Reviewing an antibody Fv against ribosomal protein bS6

A tyrosine in a lysine-rich loop is the most distinctive residue of this site on bS6, a small ribosomal subunit protein from Deferribacterales. Beside the loop lies a largely hydrophobic patch of strands.

Target sequence: MRVYETLFIVKPDLSQEDANKVFEQFKELIVKHNGKILHEEVWGKKTLAYKIQKFSEGYYFLINFEAEADFPKELERRFRLNESVIRFIVIKIDGKKFKLRNQPKKEETTPEEPKETVEEAKNEE

Starting Fv: VH: EVQLVQSGAEVKKPGSSVKVSCKASGGSSRFYLISWVRQAPGQGLEWMGVIFVVYRSTNYAQKFQGRVTITADESTSTAYMELSSLRSEDTAVYYCARGEFYGAEVDSWGQGTLVTVSS VL: NFMLTQPHSVSESPGKTVTISCTRSSGSIDDEWVQWYQQRPGSAPTTVIYEDNKRPSGVPDRFSGSIDSSSNSASLTISGLKTEDEADYYCQSFDESLSAAVFGGGTKLTVL

This is the structural model for those sequences.
Amino acid sequence: MRVYETLFIVKPDLSQEDANKVFEQFKELIVKHNGKILHEEVWGKKTLAYKIQKFSEGYYFLINFEAEADFPKELERRFRLNESVIRFIVIKIDGKKFKLRNQPKKEETTPEEPKETVEEAKNEE
Amino acid sequence: EVQLVQSGAEVKKPGSSVKVSCKASGGSSRFYLISWVRQAPGQGLEWMGVIFVVYRSTNYAQKFQGRVTITADESTSTAYMELSSLRSEDTAVYYCARGEFYGAEVDSWGQGTLVTVSS
Amino acid sequence: NFMLTQPHSVSESPGKTVTISCTRSSGSIDDEWVQWYQQRPGSAPTTVIYEDNKRPSGVPDRFSGSIDSSSNSASLTISGLKTEDEADYYCQSFDESLSAAVFGGGTKLTVL
């Protein structure tokens, strides 16, 4: 099991609700392939840095997950097949740096998992 | 308000390499990109390439493919541009420029780094 | 693979209005955002227009950007010219097929 991050963009002509359904479908896909969702972000509809297929904006979604090393290729294949997804990136990340980024902050209410001990984390970011 | 501070001027011989640094401070988002743009004396702006810093994903102008390498160290908020096999026509001021992942705004430019390539 | 063509120089008197053109050689100017940068002598560039017609904070509203699809061009318009506007101006767009930014050749604005 390795830690990954995906950031993907859903076409803007969907409602926020329908874009969220696409997001949920991909979270379900990760879990179906024995992955574990570690963190998620919904950025909402944002202006694109450059236009994609003549779209000037899109819905941004971020997922951090654990998965087997061969799953990211399948995730990328599924993104390419989904007509609502206009752009994506999937990368392997350092699990140690991920834990540093997701240590509790005053404003966040992340349920469930206890955070790593201070000795194992460096505050570099 | 993001500030970009670049490394100092360099004088290089033909055939050597140069590595210019660009340190960012004051940004709140880890989702930013650094572009590199150069300007030969009396000439216009020429795009060299970009790095999406957190993902280390790069794109280079065809003209520089094979000679340019753009890297980043997220822990120090520093991007680097290395240009190899230098020629006299590579004499230029080299700029870094920052934007966020979304939107097309370049929100900060570095002060520029003069690289002189002479015999 | 396209070029952005700008006039080499333009000049106009203080208080007047100038328009700097940026013509795309192939494909549509509407395909990608157009940015405009100002570069005063001896200084780094600064952004004056992004996403065709938006101004960064601090840029006076006398700077405006527009797109003309029929002439396949973008324009930077500066009204109420001031001597401090004397600079080089660059348009910039993006080539999706190359994943690369494209700059125009630049326009020297002289305020007489």

Every structure and outcome here is computed, and none has been measured. Binder residues are marked HC (heavy chain) or LC (light chain), target residues carry no prefix, and numbering is sequential along each chain.

At the start, the heavy chain covers the strands: HC F31 rests on W43 and L62, while HC Y55 lies across L7, I89 and I91 and hydrogen-bonds to E5. The light chain meets the loop around Y50 and K51.

The HC F31->M change is predicted to hurt binding badly. The phenylalanine lies against W43 and L62, and with methionine the complex cannot be modelled reliably. A flexible side chain may be a poor replacement for a flat ring beside the tryptophan.

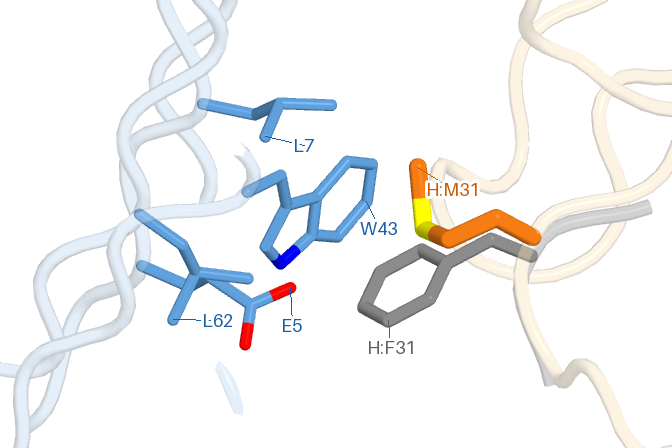
HC F31->M laid onto the earlier pose, with the old side chain gray, the new one orange and target residues E5, L7, W43 and L62 blue. Here and below, any dashes link polar atoms that lie close in one sampled model; a bond that most other predictions lack is treated as absent in the text.

HC V54->P/HC Y102->P/LC F94->Y, applied to the starting design, yields a much looser predicted binder. Beforehand, HC V54 has no stable contact, HC Y102 meets W43, K46 and Y60, and LC F94 touches Y50. The variant has no dependable pose. The prolines may distort their loops, but no single substitution can be blamed.

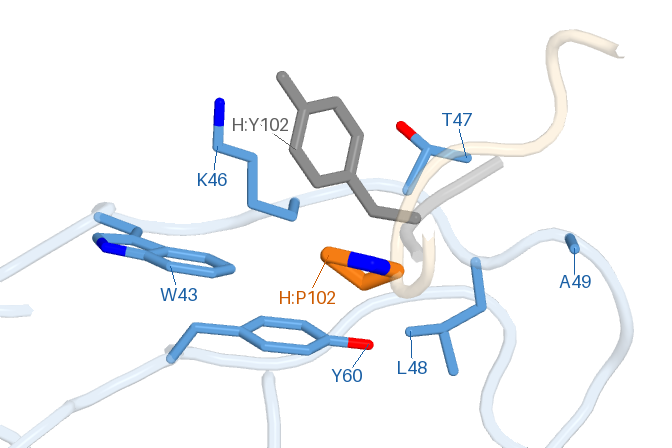
HC Y102->P with W43, K46, T47 and Y60.

Checked in silico, HC Y102->T looks like a large upgrade, and it becomes the working design. Threonine keeps the contacts with W43, K46 and Y60, while the pose shifts and LC E96 gains a hydrogen bond to the Q53 backbone. The ring is apparently unnecessary here, and a smaller side chain may let the Fv settle better.

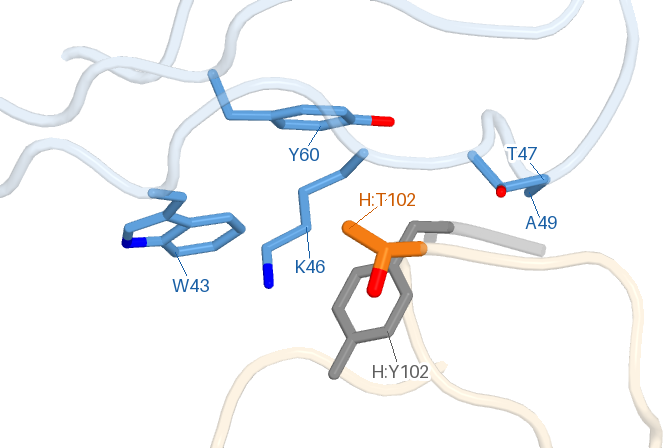
HC Y102->T with W43, K46, T47, A49 and Y60.

The HC T58->R variant is expected to bind about as well as the working design and is not kept. Neither residue holds a lasting contact with the target. As the pose moves, LC W33 trades its hydrogen bond to the L48 backbone for packing against Y50, possibly an even exchange.

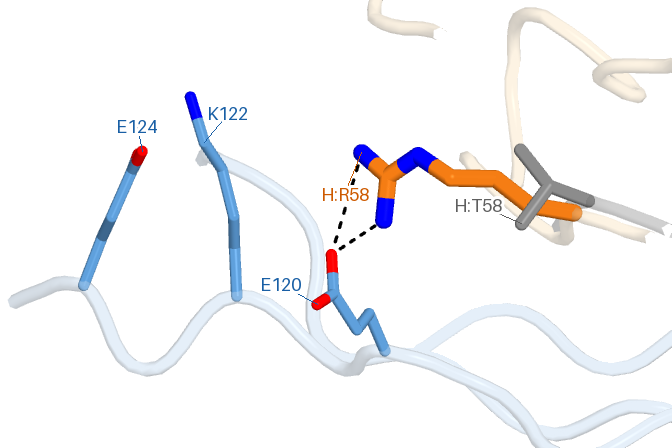
HC T58->R with E120, K122 and E124.

The LC D30->Y change is neutral for predicted binding, so aspartate stays. Both residues make a backbone hydrogen bond to K51, which probably explains why such different side chains fare alike.

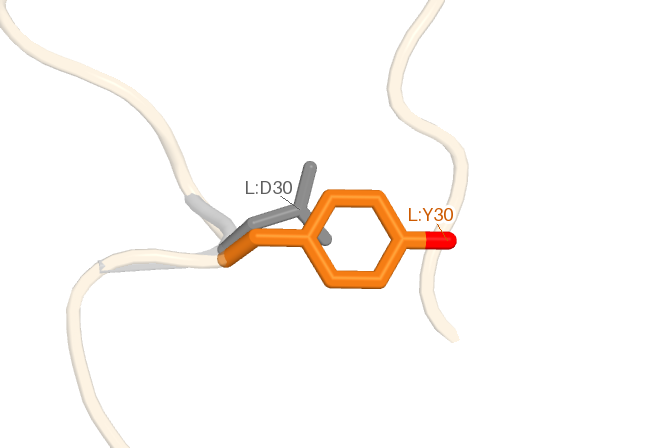
LC D30->Y, with the old binder laid onto the new pose and no target residue near enough to draw.

Applying HC R30->N/HC G103->Y/HC A104->W yields a far looser binder in the prediction. In the working design, HC R30 forms a salt bridge with E5 while lying near the like-charged R101, HC G103 bonds backbone to backbone with T47, and HC A104 grazes L48 and A49. No trustworthy pose emerges for the variant. Large rings plausibly crowd the close approach of CDR-H3, though their effect cannot be separated from losing the arginine.

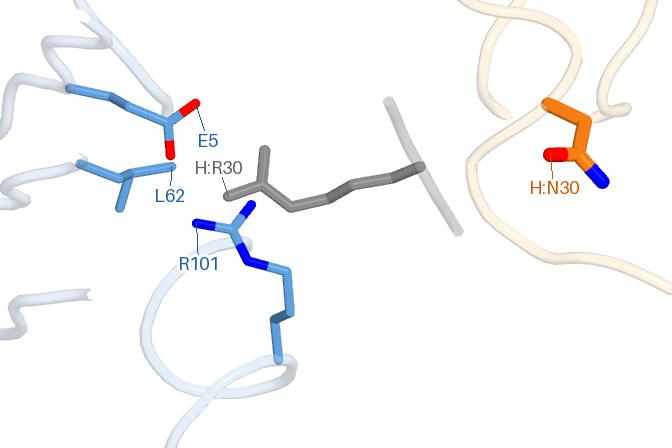
HC R30->N laid onto the earlier pose, with E5, L62 and R101.

In silico, LC W33->S looks like a downgrade. This framework tryptophan lies against T47, K51 and S56 and hydrogen-bonds to the L48 backbone, whereas serine makes no consistent contact. The Fv shifts, separating HC F101 from L7 and breaking the LC D30 bond to K51 and the LC D31 salt bridge to K54. New contacts from HC L33 and HC W47 to Y50 do not make up the difference, suggesting that the broad indole ring anchors the light chain on the loop.

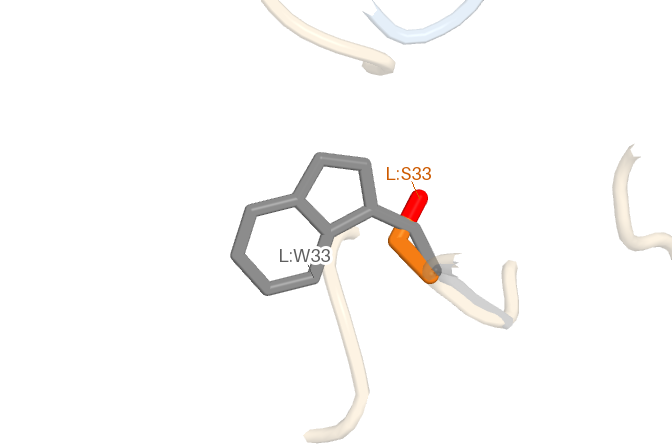
LC W33->S, with the old binder laid onto the new pose and no target residue within drawing range.

The HC A104->P/LC E32->N/LC S99->E variant is predicted to bind more avidly than the working design and replaces it. HC P104 brushes L48 and A49 as alanine does, and also T47 and K115. LC N32 keeps the glutamate's packing and hydrogen bond at K51 and adds contact with Y50. LC E99 reaches V118 and E119, despite sharing the latter's charge, where serine has no regular partner.

In the shifted pose, HC G103 bonds to the L48 backbone, and LC W33 gives up its own bond there for packing against L48 and Y50. A closer fit around the loop may explain the gain, but the credit belongs to the substitutions as a set.

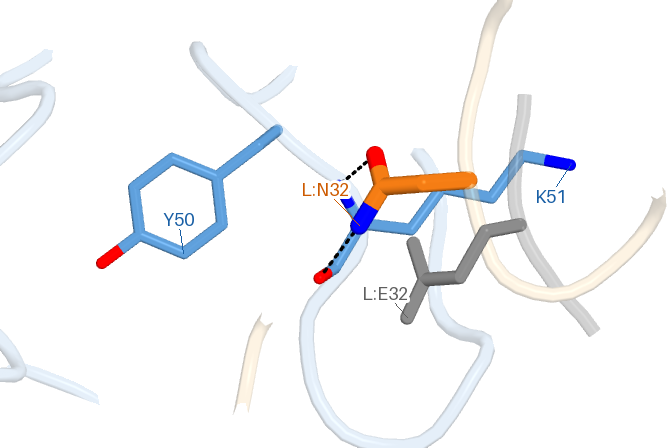
LC E32->N with Y50 and K51.

The HC F101->Y change helps modelled binding and is carried forward. Phenylalanine touches L7 and P114, whereas tyrosine touches L7 and Y60. The pose adjusts, bringing HC F52 onto L7 and I89 and breaking the HC G103 backbone bond to L48. Fuller coverage of the hydrophobic strands is a likely reason, since no hydrogen bond to the target appears for the new hydroxyl.

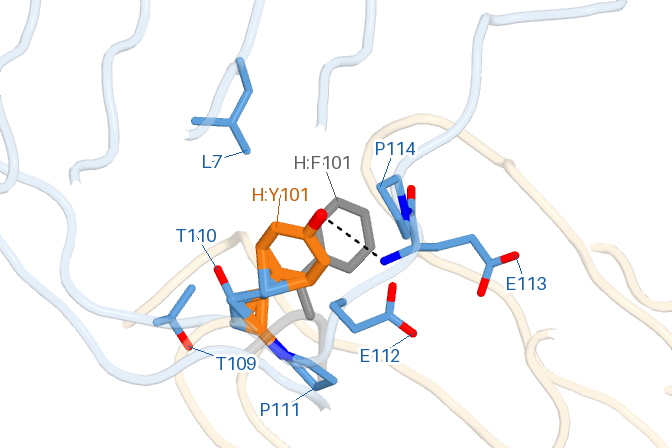
HC F101->Y with L7 and the stretch from T109 to P114.

LC D31->E yields a binder computed to be equivalent to the working design, and is not adopted. Aspartate forms a salt bridge with K54, while the longer glutamate only skims K51. That salt bridge therefore seems dispensable, at least while the position stays acidic.

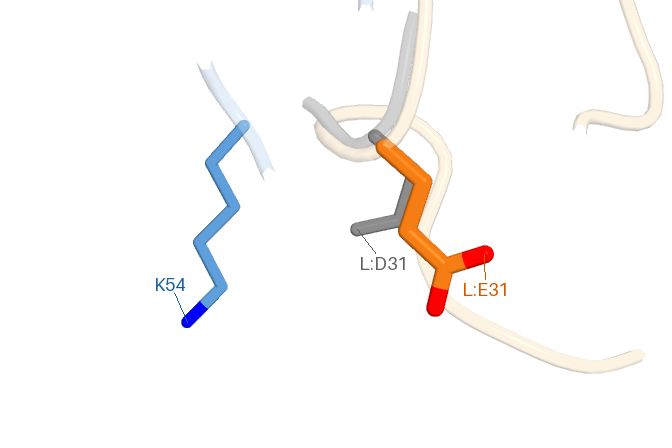
LC D31->E with K54.

Checked computationally, HC Y32->R looks like a step down. Neither residue engages the target steadily, but the pose changes: HC F31 leaves L62 and HC T102 leaves W43. In return, HC R30 forms a salt bridge with E41, HC Y101 meets E119, and HC G103 bonds to the K115 backbone. The tyrosine may support the heavy-chain loops in a shape that suits the hydrophobic patch.

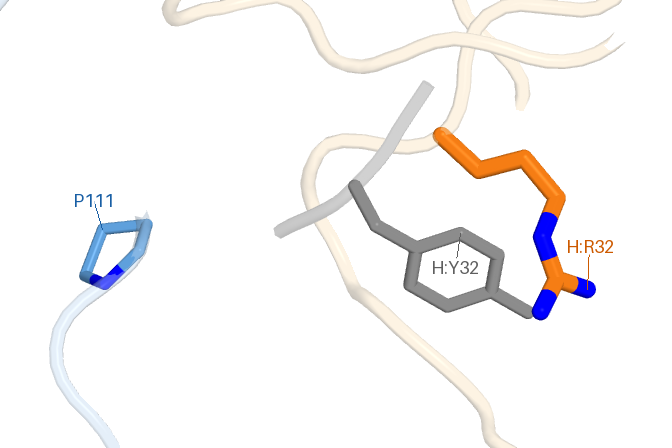
HC Y32->R with P111.

The HC N59->G variant is predicted to bind about as well as the working design, which stays unchanged. The pose moves, but neither asparagine nor glycine has a persistent target contact, so there seems little to lose.

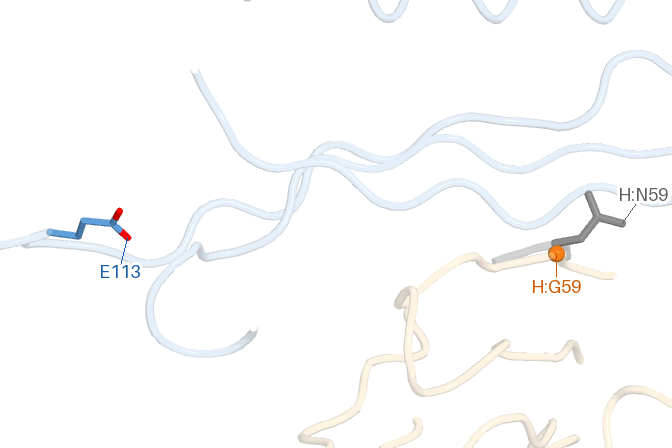
HC N59->G with E113.

The HC N59->R change is neutral for computed binding and is set aside. Arginine finds no steady partner either, and a backbone bond gained between HC G103 and T47 brings no evident benefit. This position appears tolerant of both size and positive charge.

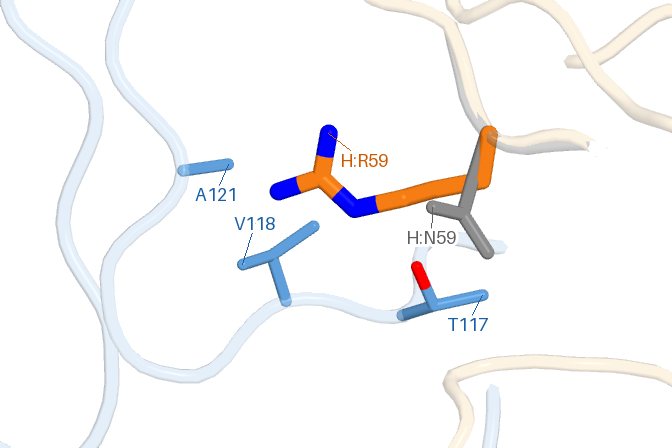
HC N59->R, with the old binder laid onto the new pose, alongside T117, V118 and A121.

HC R56->G yields a predicted match for the working design and is not retained. Although the arginine sits near the like-charged K97 in the starting complex, it has no stable contact by this stage, and glycine has none either.

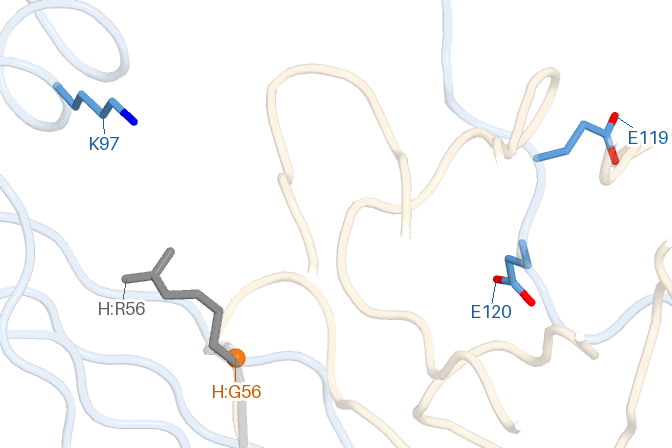
HC R56->G with K97, E119 and E120.

The best design overall carries HC F101->Y/HC Y102->T/HC A104->P/LC E32->N/LC S99->E. It is predicted to bind far better than the starting Fv, and its interface is modelled with confidence.

Final Fv: VH: EVQLVQSGAEVKKPGSSVKVSCKASGGSSRFYLISWVRQAPGQGLEWMGVIFVVYRSTNYAQKFQGRVTITADESTSTAYMELSSLRSEDTAVYYCARGEYTGPEVDSWGQGTLVTVSS VL: NFMLTQPHSVSESPGKTVTISCTRSSGSIDDNWVQWYQQRPGSAPTTVIYEDNKRPSGVPDRFSGSIDSSSNSASLTISGLKTEDEADYYCQSFDESLEAAVFGGGTKLTVL

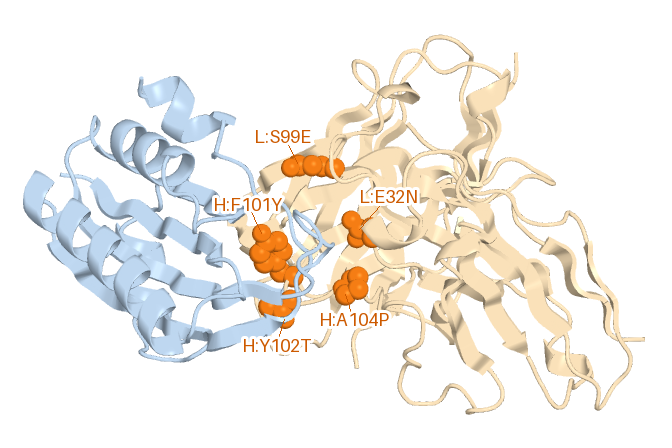
The whole final complex, with the target pale blue, the binder pale orange and side chains that differ from the start as orange spheres.

On the strands, the predictions favor aromatic coverage: HC F31 on W43 and L62, HC Y101 on L7 and Y60, and HC F52 and HC Y55, both untested by substitution, around L7 and I89. HC position 102 is the exception, where compact threonine fares much better than tyrosine against W43, K46 and Y60.

On the loop, they favor a large ring at LC W33. Around it, the final model has LC F94 against Y50 and polar residues making hydrogen bonds: LC N32 to the K51 backbone, LC E96 to the Q53 backbone and LC E99, now, to Y50. Their separate contributions remain unknown.

The predictions argue against methionine at HC 31, arginine at HC 32 and serine at LC 33. Prolines at HC 54 and 102 and bulky rings at HC 103 and 104 are also suspect, though only from combined variants. The substitutions tried at HC 56, 58 and 59 and at LC 30 and 31 offer no expected gain.